# Nanobody Mutants Against the Flagellar Protein FliT

The target is FliT, a flagellar protein from Burkholderiaceae.

Target sequence: MNSRELAASLLTLSLSIERAALEADWLEAARLGEERSPLLMLLTADADDETRDIARRIQAINESVLTMAAIGKDELQTEYRVAMSRTNATKEYHRIAML

Starting nanobody, numbered sequentially along the chain: EVQLVESGGGLVQAGGSLRLSCAASGFTISSYTSTWYRQAPGKEREWVAAINRRGYTYYADSVKGRFTISRDNSKNTVYLQMNSLKPEDTAVYYCNVFRRISSGYWEDYWGQGTQVTVSS

Predicted complex (target, then binder):
């Protein structure tokens, strides 16, 4: 999988995570997050402009989902937010977007 | 035939108000999560507000306290009340509804967009 195919897959998963969160389906959001996490580890430093644009979109999606998770008092919402923080997913997308 | 039709956009001075409407036909809007997105020229489309099937509402930080999303099931319509408008709110506003059919698979519909222009 090349860098562009990888970035497109990450964006698709991130949009699905956003939709799951908007429906308050935090189990599905977490499942998709677990699917996304290993793909993040395959990102390389050969980012082109299109890949950086996709990373910025992913970062915006991440911030939106974390906002939704912070509003609720549901234990599943809290567990999702903590899991996202532990995997450094937000940090990785921010790093890539700054390239 | 399934349609989402936005209305209520226009030109308004900063500090003013607009109410956007998203009227659904051909399906029951309350069976979907309804969202508003916006896109300014040269920028990425960004999420603004949502109301889910259970009636819970969510807002982007940039509009929280100024915008209110609501749904009127008897009119099959979702609204976005926009108060204290700023020039930064200038964008095309899109209505989107979606629901999950199966894991990773979504049914969704989009409106055509309505222009909101906020002058300083």
């Amino acid at each position: 999988m090349n860098s562009r195919e990888l970035a497109a897959s990450l964006l698709t998963l991130s949009l699905s995570i956003e939709r799951a969160a908007l429906e308050a389906d935090w189990l599905e959001a977490a499942r998709l997050g677990e699917e996304r996490s290993p793909l993040l580890m395959l990102l390389t430093a050969d980012a082109d402009d299109e890949t950086r644009d996709i990373a910025r979109r992913i970062q915006a999606i991440n911030e939106s989902v974390l906002t939704m998770a912070a509003i609720g008092k549901d234990e599943l919402q809290t567990e999702y937010r903590v899991a996202m923080s532990r995997t450094n997913a937000t940090k990785e997308y921010h790093r890539i977007a700054m390239l | 035939e399934v349609q989402l039709v936005e209305s209520g956009g226009g030109l308004v001075q900063a500090g003013g108000s607009l109410r956007l409407s998203c009227a659904a036909s051909g399906f029951t809007i309350s069976s979907y999560t309804s969202t508003w997105y916006r896109q300014a020229p040269g920028k990425e489309r960004e999420w603004v507000a949502a109301i889910n099937r259970r009636g819970y509402t969510y807002y982007a930080d940039s509009v929280k306290g100024r915008f209110t999303i609501s749904r009127d099931n008897s009119k099959n319509t979702v609204y976005l009340q926009m108060n204290s408008l700023k020039p930064e709110d200038t964008a095309v506003y899109y209505c989107n509804v979606f629901r999950r059919i199966s894991s990773g698979y979504w049914e969704d519909y989009w409106g055509q967009g309505t222009q909101v222009t906020v002058s300083s």

Every structure and every effect on binding described here comes from a structure prediction model's own scoring of the interface; nothing was measured in a laboratory.

## 1. Tyr58Glu + Arg100Leu

The first mutant changes two binder loops of the starting nanobody, which serves as the first running best. Tyr58, in CDR2, rests against the target's Met68. Arg100, in CDR3, forms salt bridges with the target's Asp25 and Glu28. One swap puts an acid in place of an aromatic ring, and the other puts a greasy side chain in place of a positive charge.

The pair is expected to hurt binding, by a plain margin, so the starting nanobody remains the running best. The mutant's side chains cannot be placed with confidence. A likely reason is that glutamate suits Met68 poorly while leucine cannot pair with the target's acids, but the two effects cannot be separated.

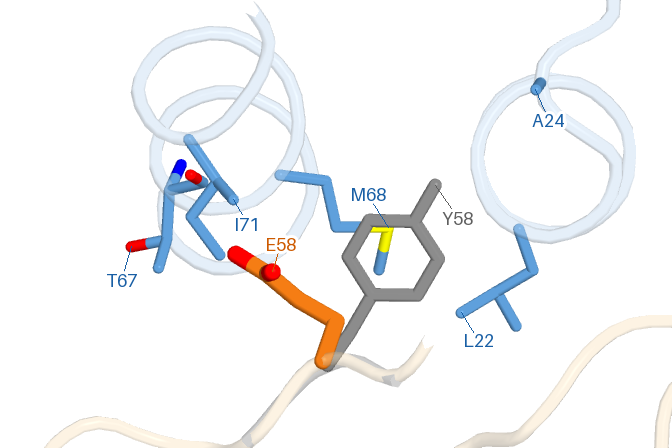
Tyr58Glu laid onto the earlier design's pose, with the old side chain in gray, the new one in orange and the target's Leu22, Ala24, Thr67, Met68 and Ile71 in blue. Dashes in these pictures mark polar contacts in a single prediction; the text counts only contacts that most of the models share.

## 2. Phe98Leu

Phe98 sits in the binder's CDR3 and packs against the target's Arg19, Leu22 and Glu23. The swap to leucine keeps the side chain hydrophobic but removes the aromatic ring.

This single swap is expected to hurt, again plainly, and the running best does not change. No reliable pose shows what Leu98 touches. Leucine is smaller and lacks a flat ring, so it probably covers this mixed patch of charged and greasy groups less well.

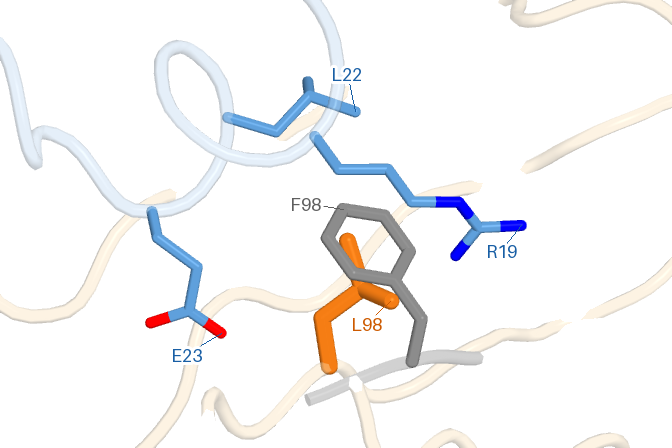
Phe98Leu near the target's Arg19, Leu22 and Glu23.

## 3. Tyr59Trp + Asp108Ser

Tyr59, in CDR2, makes only marginal contact with the target's Thr67. Asp108, in CDR3, packs against the target's Arg19 and forms a salt bridge with it. The mutant enlarges the first side chain and removes the charge from the second.

Together the swaps are expected to help plainly, and this mutant becomes the running best. Trp59 now packs on the target's Ile71, while Ser108 keeps a hydrogen bond to Arg19 in place of the salt bridge. The larger aromatic surface against Ile71 may account for the gain, though the pair was not split.

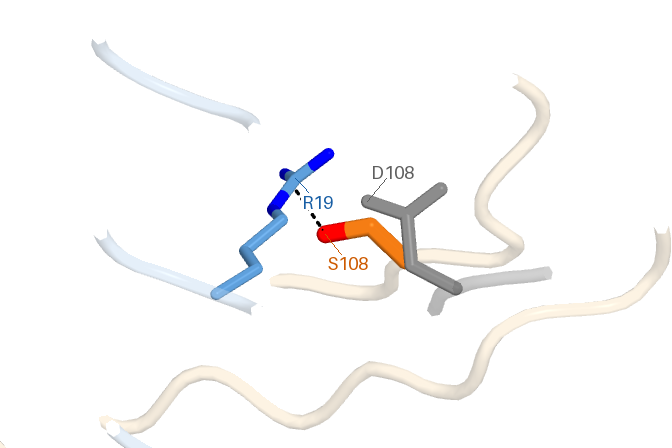
Asp108Ser beside the target's Arg19.

## 4. Tyr56His + Ser108Phe

In the running best, the binder's Tyr56 (CDR2) packs on the target's Ala24, and Ser108 (CDR3) hydrogen-bonds to the target's Arg19. The mutant places histidine at 56 and phenylalanine at 108.

It is expected to hurt binding badly, and the running best stands. The new contacts cannot be read with any confidence. Phenylalanine cannot form the side-chain hydrogen bond that serine offers Arg19, which may contribute, but the share due to Tyr56His is unknown.

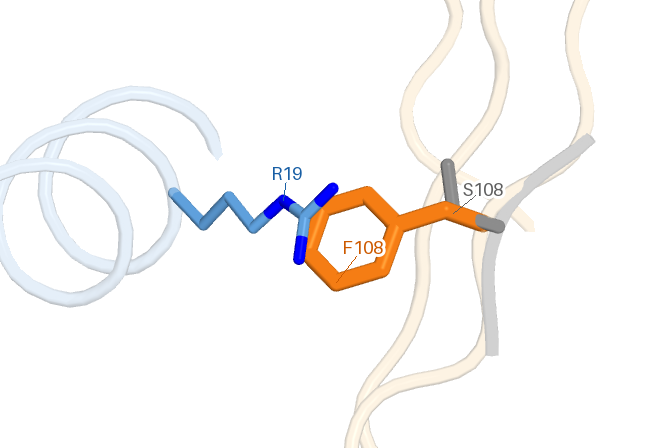
Ser108Phe laid onto the earlier design's pose, with the target's Arg19.

## 5. Arg100Lys + Tyr105Gly + Trp106Tyr

All three swaps fall in the binder's CDR3. Arg100 packs on the target's Glu28 and forms a salt bridge with it. Tyr105 has no lasting contact with the target. Trp106 packs on the target's Arg19, Ala20 and Glu23.

The triple mutant is expected to help, by a plain margin, and takes over as the running best. Yet its visible contacts are thinner: Lys100 only grazes Glu28, Tyr106 keeps Arg19 alone, and Ser108 loses its hydrogen bond to Arg19. The contacts do not explain the gain, and no single swap can be credited with it.

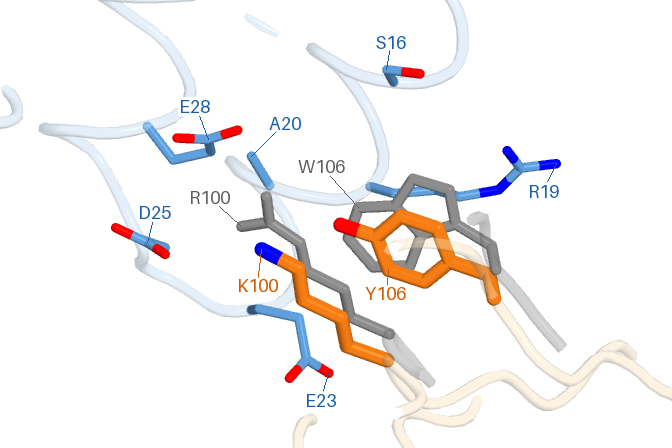
Trp106Tyr and Arg100Lys near the target's Ser16, Arg19, Ala20, Glu23, Asp25 and Glu28.

## 6. Thr33Asn + Thr35Ile + Arg53Asn

Two CDR1 threonines and one CDR2 arginine change here. Thr33 lightly touches the target's Leu22 and Glu23, and Thr35 lightly touches Leu22. Arg53 forms a salt bridge with the target's Glu23.

This mutant is expected to hurt by a large margin, leaving the running best in place. The model offers no dependable placement for the new side chains. Asparagine has no charge with which to replace the salt bridge to Glu23, a plausible part of the loss, although the CDR1 swaps may matter too.

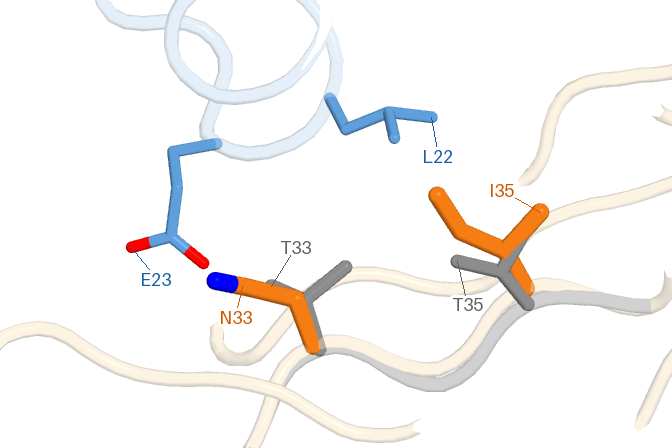
Thr33Asn and Thr35Ile laid onto the earlier design's pose, with the target's Leu22 and Glu23.

## 7. Asn52Tyr + Arg53Asn + Trp59Phe

Three CDR2 positions of the binder change at once. The side chain of Asn52 hydrogen-bonds to the backbone of the target's Leu22, Arg53 pairs with the target's Glu23, and Trp59 packs on the target's Ile71.

The mutant is expected to hurt severely, so the running best is retained. Its contacts are too uncertain to describe. The swaps put a bulky ring where a small polar side chain sits and again remove the charge facing Glu23. Either could be costly, and this mutant does not tell them apart.

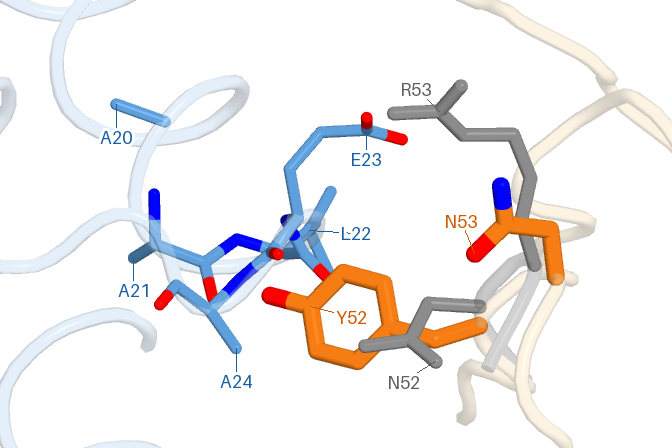
Asn52Tyr and Arg53Asn laid onto the earlier design's pose, with the target's Ala20, Ala21, Leu22, Glu23 and Ala24.

## 8. Thr35Arg + Arg54Lys + Phe98Val

This mutant draws on three binder loops. Thr35 (CDR1) brushes the target's Leu22, Arg54 (CDR2) brushes the target's Ala24, and Phe98 (CDR3) packs on the target's Arg19, Leu22 and Glu23.

The expected effect is a large loss of binding, and the running best holds. None of the three new side chains has a trustworthy pose. Valine is smaller still than leucine and has no ring, so poorer packing at 98 is a reasonable suspect, with the other two swaps unresolved.

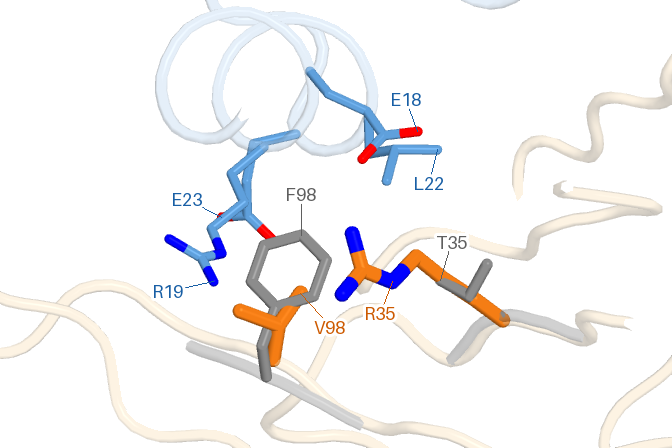
Phe98Val and Thr35Arg laid onto the earlier design's pose, with the target's Glu18, Arg19, Leu22 and Glu23.

## 9. Phe98Tyr

Here the binder's Phe98, still packed on the target's Arg19, Leu22 and Glu23, becomes tyrosine. The ring is kept and a hydroxyl is added.

This lone swap is expected to hurt greatly, and the running best is unchanged. Tyr98 has no confident placement. Since the aromatic ring is preserved, the added polar hydroxyl is the likely problem: the site may have no good place for it.

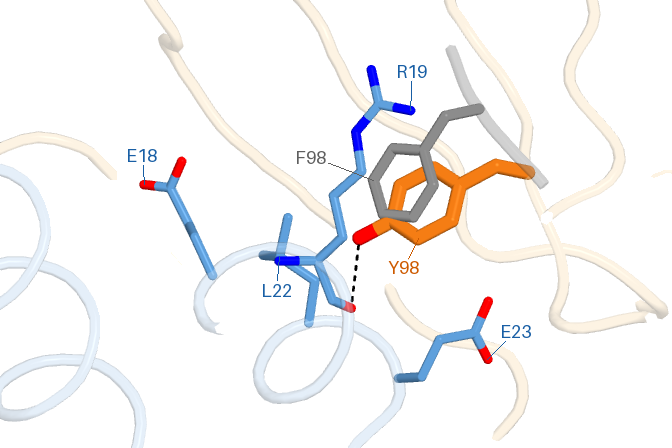
Phe98Tyr near the target's Glu18, Arg19, Leu22 and Glu23.

## 10. Arg53His + Tyr106Trp

The binder's Arg53 (CDR2) holds its salt bridge with the target's Glu23, and Tyr106 (CDR3) packs on the target's Arg19. The mutant puts histidine at 53 and restores tryptophan at 106.

It is expected to hurt plainly, and the running best remains. Trp106 packs on both Arg19 and Glu23, and Lys100 gains a salt bridge with the target's Glu28, but His53 makes only slight contact with Glu23. Histidine is often uncharged near neutral pH, so a weakened charge pair may outweigh the added contacts.

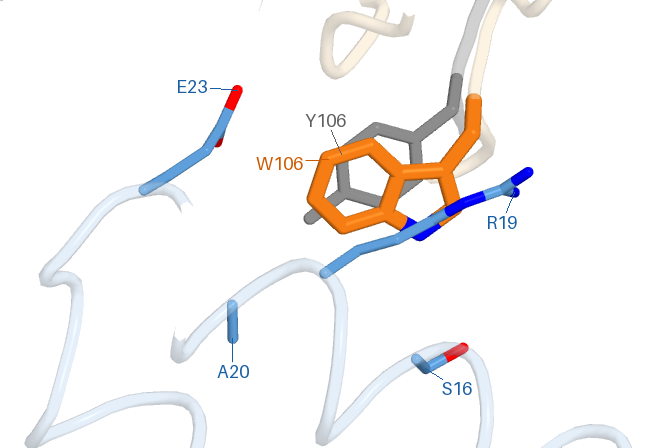
Tyr106Trp near the target's Ser16, Arg19, Ala20 and Glu23.

## 11. Tyr56Arg + Tyr58Thr

Both swaps lie in the binder's CDR2. Tyr56 packs on the target's Ala24. In the running best, Tyr58 packs on the target's Leu22, Met68 and Ile71, and its side chain hydrogen-bonds to the backbone of Ala21.

The mutant is expected to hurt by a wide margin, and the running best stays. Arg56 and Thr58 keep only faint contacts, and two neighbors suffer as well: Asn52 loses its hydrogen bond to Leu22, and Arg53 its salt bridge with Glu23. Threonine is probably too small to fill the space of tyrosine, though Tyr56Arg may share the blame.

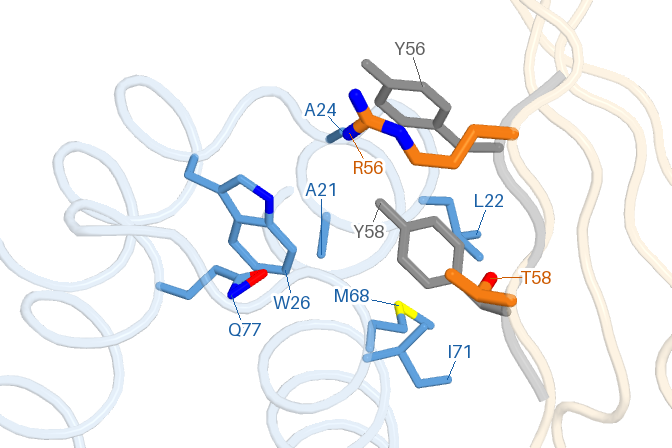
Tyr58Thr and Tyr56Arg near the target's Ala21, Leu22, Ala24, Trp26, Met68, Ile71 and Gln77.

## 12. Tyr58Ile

This mutant changes the binder's Tyr58 alone, with the same packing on the target's Leu22, Met68 and Ile71 and the same hydrogen bond to the backbone of Ala21. Isoleucine is hydrophobic but has neither ring nor hydroxyl.

The swap is expected to hurt strongly, so the running best is kept. No confident pose is available for Ile58. Greasiness alone seems insufficient here, presumably because isoleucine cannot make tyrosine's hydrogen bond or match its aromatic surface.

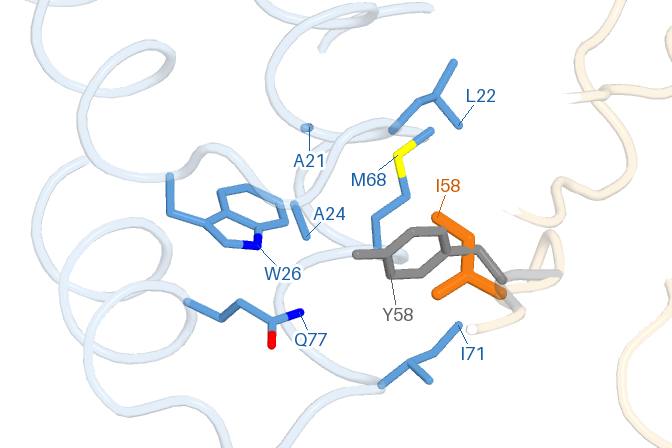
Tyr58Ile laid onto the earlier design's pose, with the target's Ala21, Leu22, Ala24, Trp26, Met68, Ile71 and Gln77.

## 13. Arg53Pro + Trp59Tyr + Tyr106Arg

In the binder's CDR2, Arg53 pairs with the target's Glu23 and Trp59 packs on the target's Ile71. In CDR3, Tyr106 packs on the target's Arg19. All three change together.

Binding is expected to be hurt heavily, and the running best carries on. The new side chains are not placed reliably. Proline removes the charge facing Glu23, and Arg106 brings a positive charge toward the positive Arg19; both are plausible faults, neither isolated.

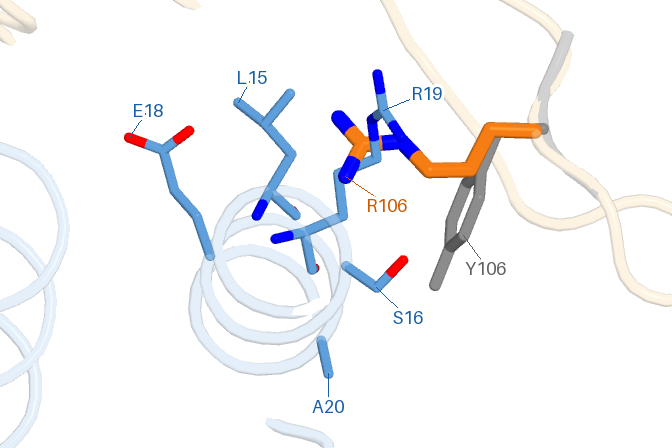
Tyr106Arg laid onto the earlier design's pose, with the target's Leu15, Ser16, Glu18, Arg19 and Ala20.

## 14. Tyr56Arg + Phe98Tyr

The binder's Tyr56 (CDR2) packs on the target's Ala24, and Phe98 (CDR3) on the target's Arg19, Leu22 and Glu23. Both swaps have appeared before, now in a new pairing.

The mutant is expected to hurt by a large margin, and the running best is not replaced. Neither new side chain has a confident pose. Phe98Tyr was predicted to be very harmful by itself, which may be enough to explain this result, so little is learned about Tyr56Arg.

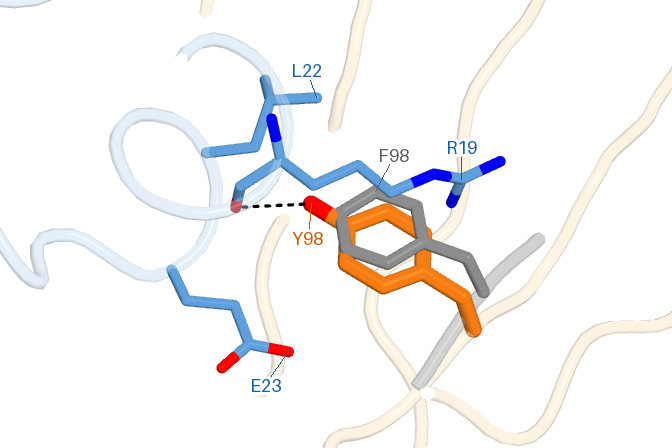
Phe98Tyr near the target's Arg19, Leu22 and Glu23.

## 15. Tyr58Leu + Trp59Tyr

These neighbors in the binder's CDR2 face the target's hydrophobic patch. Tyr58 packs on Leu22, Met68 and Ile71 and hydrogen-bonds to the backbone of Ala21, while Trp59 packs on Ile71.

A large loss is expected, and the running best survives intact. The new contacts remain unresolved. Leucine, like isoleucine, lacks the ring and hydroxyl of Tyr58, which fits the decline; the smaller ring at 59 may add to it.

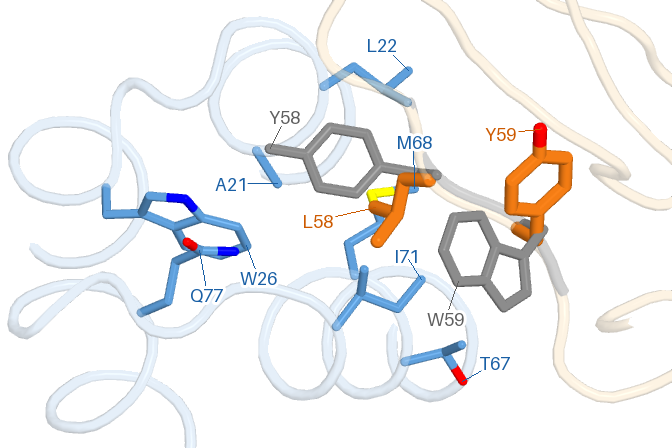
Tyr58Leu and Trp59Tyr laid onto the earlier design's pose, with the target's Ala21, Leu22, Trp26, Thr67, Met68, Ile71 and Gln77.

## 16. Ser108Asp

Ser108, in the binder's CDR3, has no lasting contact with the target in the running best. The swap returns this position to the aspartate of the starting nanobody.

This single change is expected to help plainly, and the mutant becomes the running best. Asp108 forms a salt bridge with the target's Arg19, and Lys100 gains one with the target's Glu28. Opposite charges meeting at Arg19 offer a simple explanation.

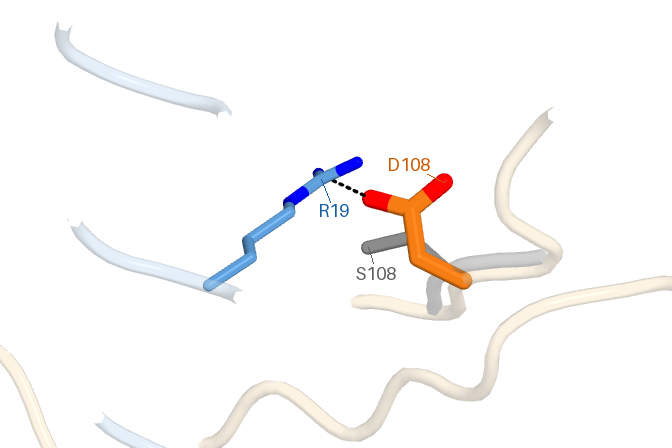
Ser108Asp beside the target's Arg19.

## The Final Design

The last mutant is the overall best. It differs from the starting nanobody by Tyr59Trp, Arg100Lys, Tyr105Gly and Trp106Tyr, and is expected to bind far better, with moderate confidence in its modelled interface.

Final sequence: EVQLVESGGGLVQAGGSLRLSCAASGFTISSYTSTWYRQAPGKEREWVAAINRRGYTYWADSVKGRFTISRDNSKNTVYLQMNSLKPEDTAVYYCNVFRKISSGGYEDYWGQGTQVTVSS

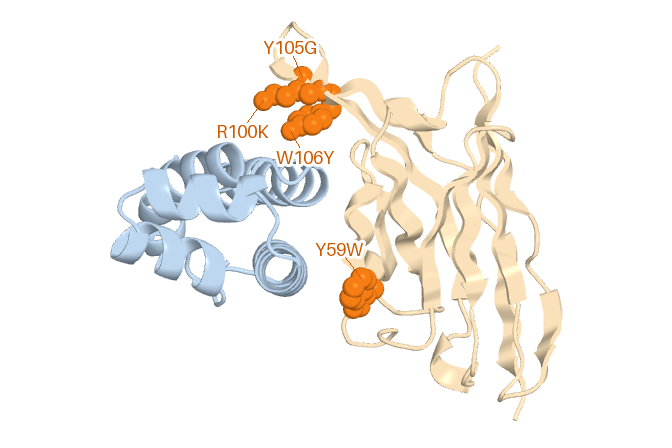
The whole final complex, with the target in pale blue, the binder in pale orange and the side chains that differ from the start as orange spheres.

## What This Target Wants from a Binder

The predictions favor an aromatic core flanked by matched charges. At 98, phenylalanine is the clearest preference: leucine and tyrosine are each expected to hurt alone, and the mutant carrying valine fares badly too. At 58, tyrosine both packs on the target's Leu22, Met68 and Ile71 and hydrogen-bonds to the backbone of Ala21. Isoleucine alone is predicted to be a poor substitute, and mutants with glutamate, threonine or leucine also lose.

Around this core, charge should complement charge. Aspartate at 108 is favored over serine opposite the target's Arg19. Arginine at 53 suits Glu23; every mutant replacing it is expected to hurt, though always alongside other swaps. Lysine at 100 can pair with Glu28, but its advantage over arginine is not isolated.

Other preferences are more tentative. Tryptophan at 59 packs on Ile71, and tyrosine at 106 packs on Arg19, but both were tested only in combinations. Asn52 and Tyr56 also make contacts worth keeping, with the same caveat. The predictions advise against shrinking or greasing position 58, adding a hydroxyl at 98, or giving up the charges that face Arg19 and Glu23.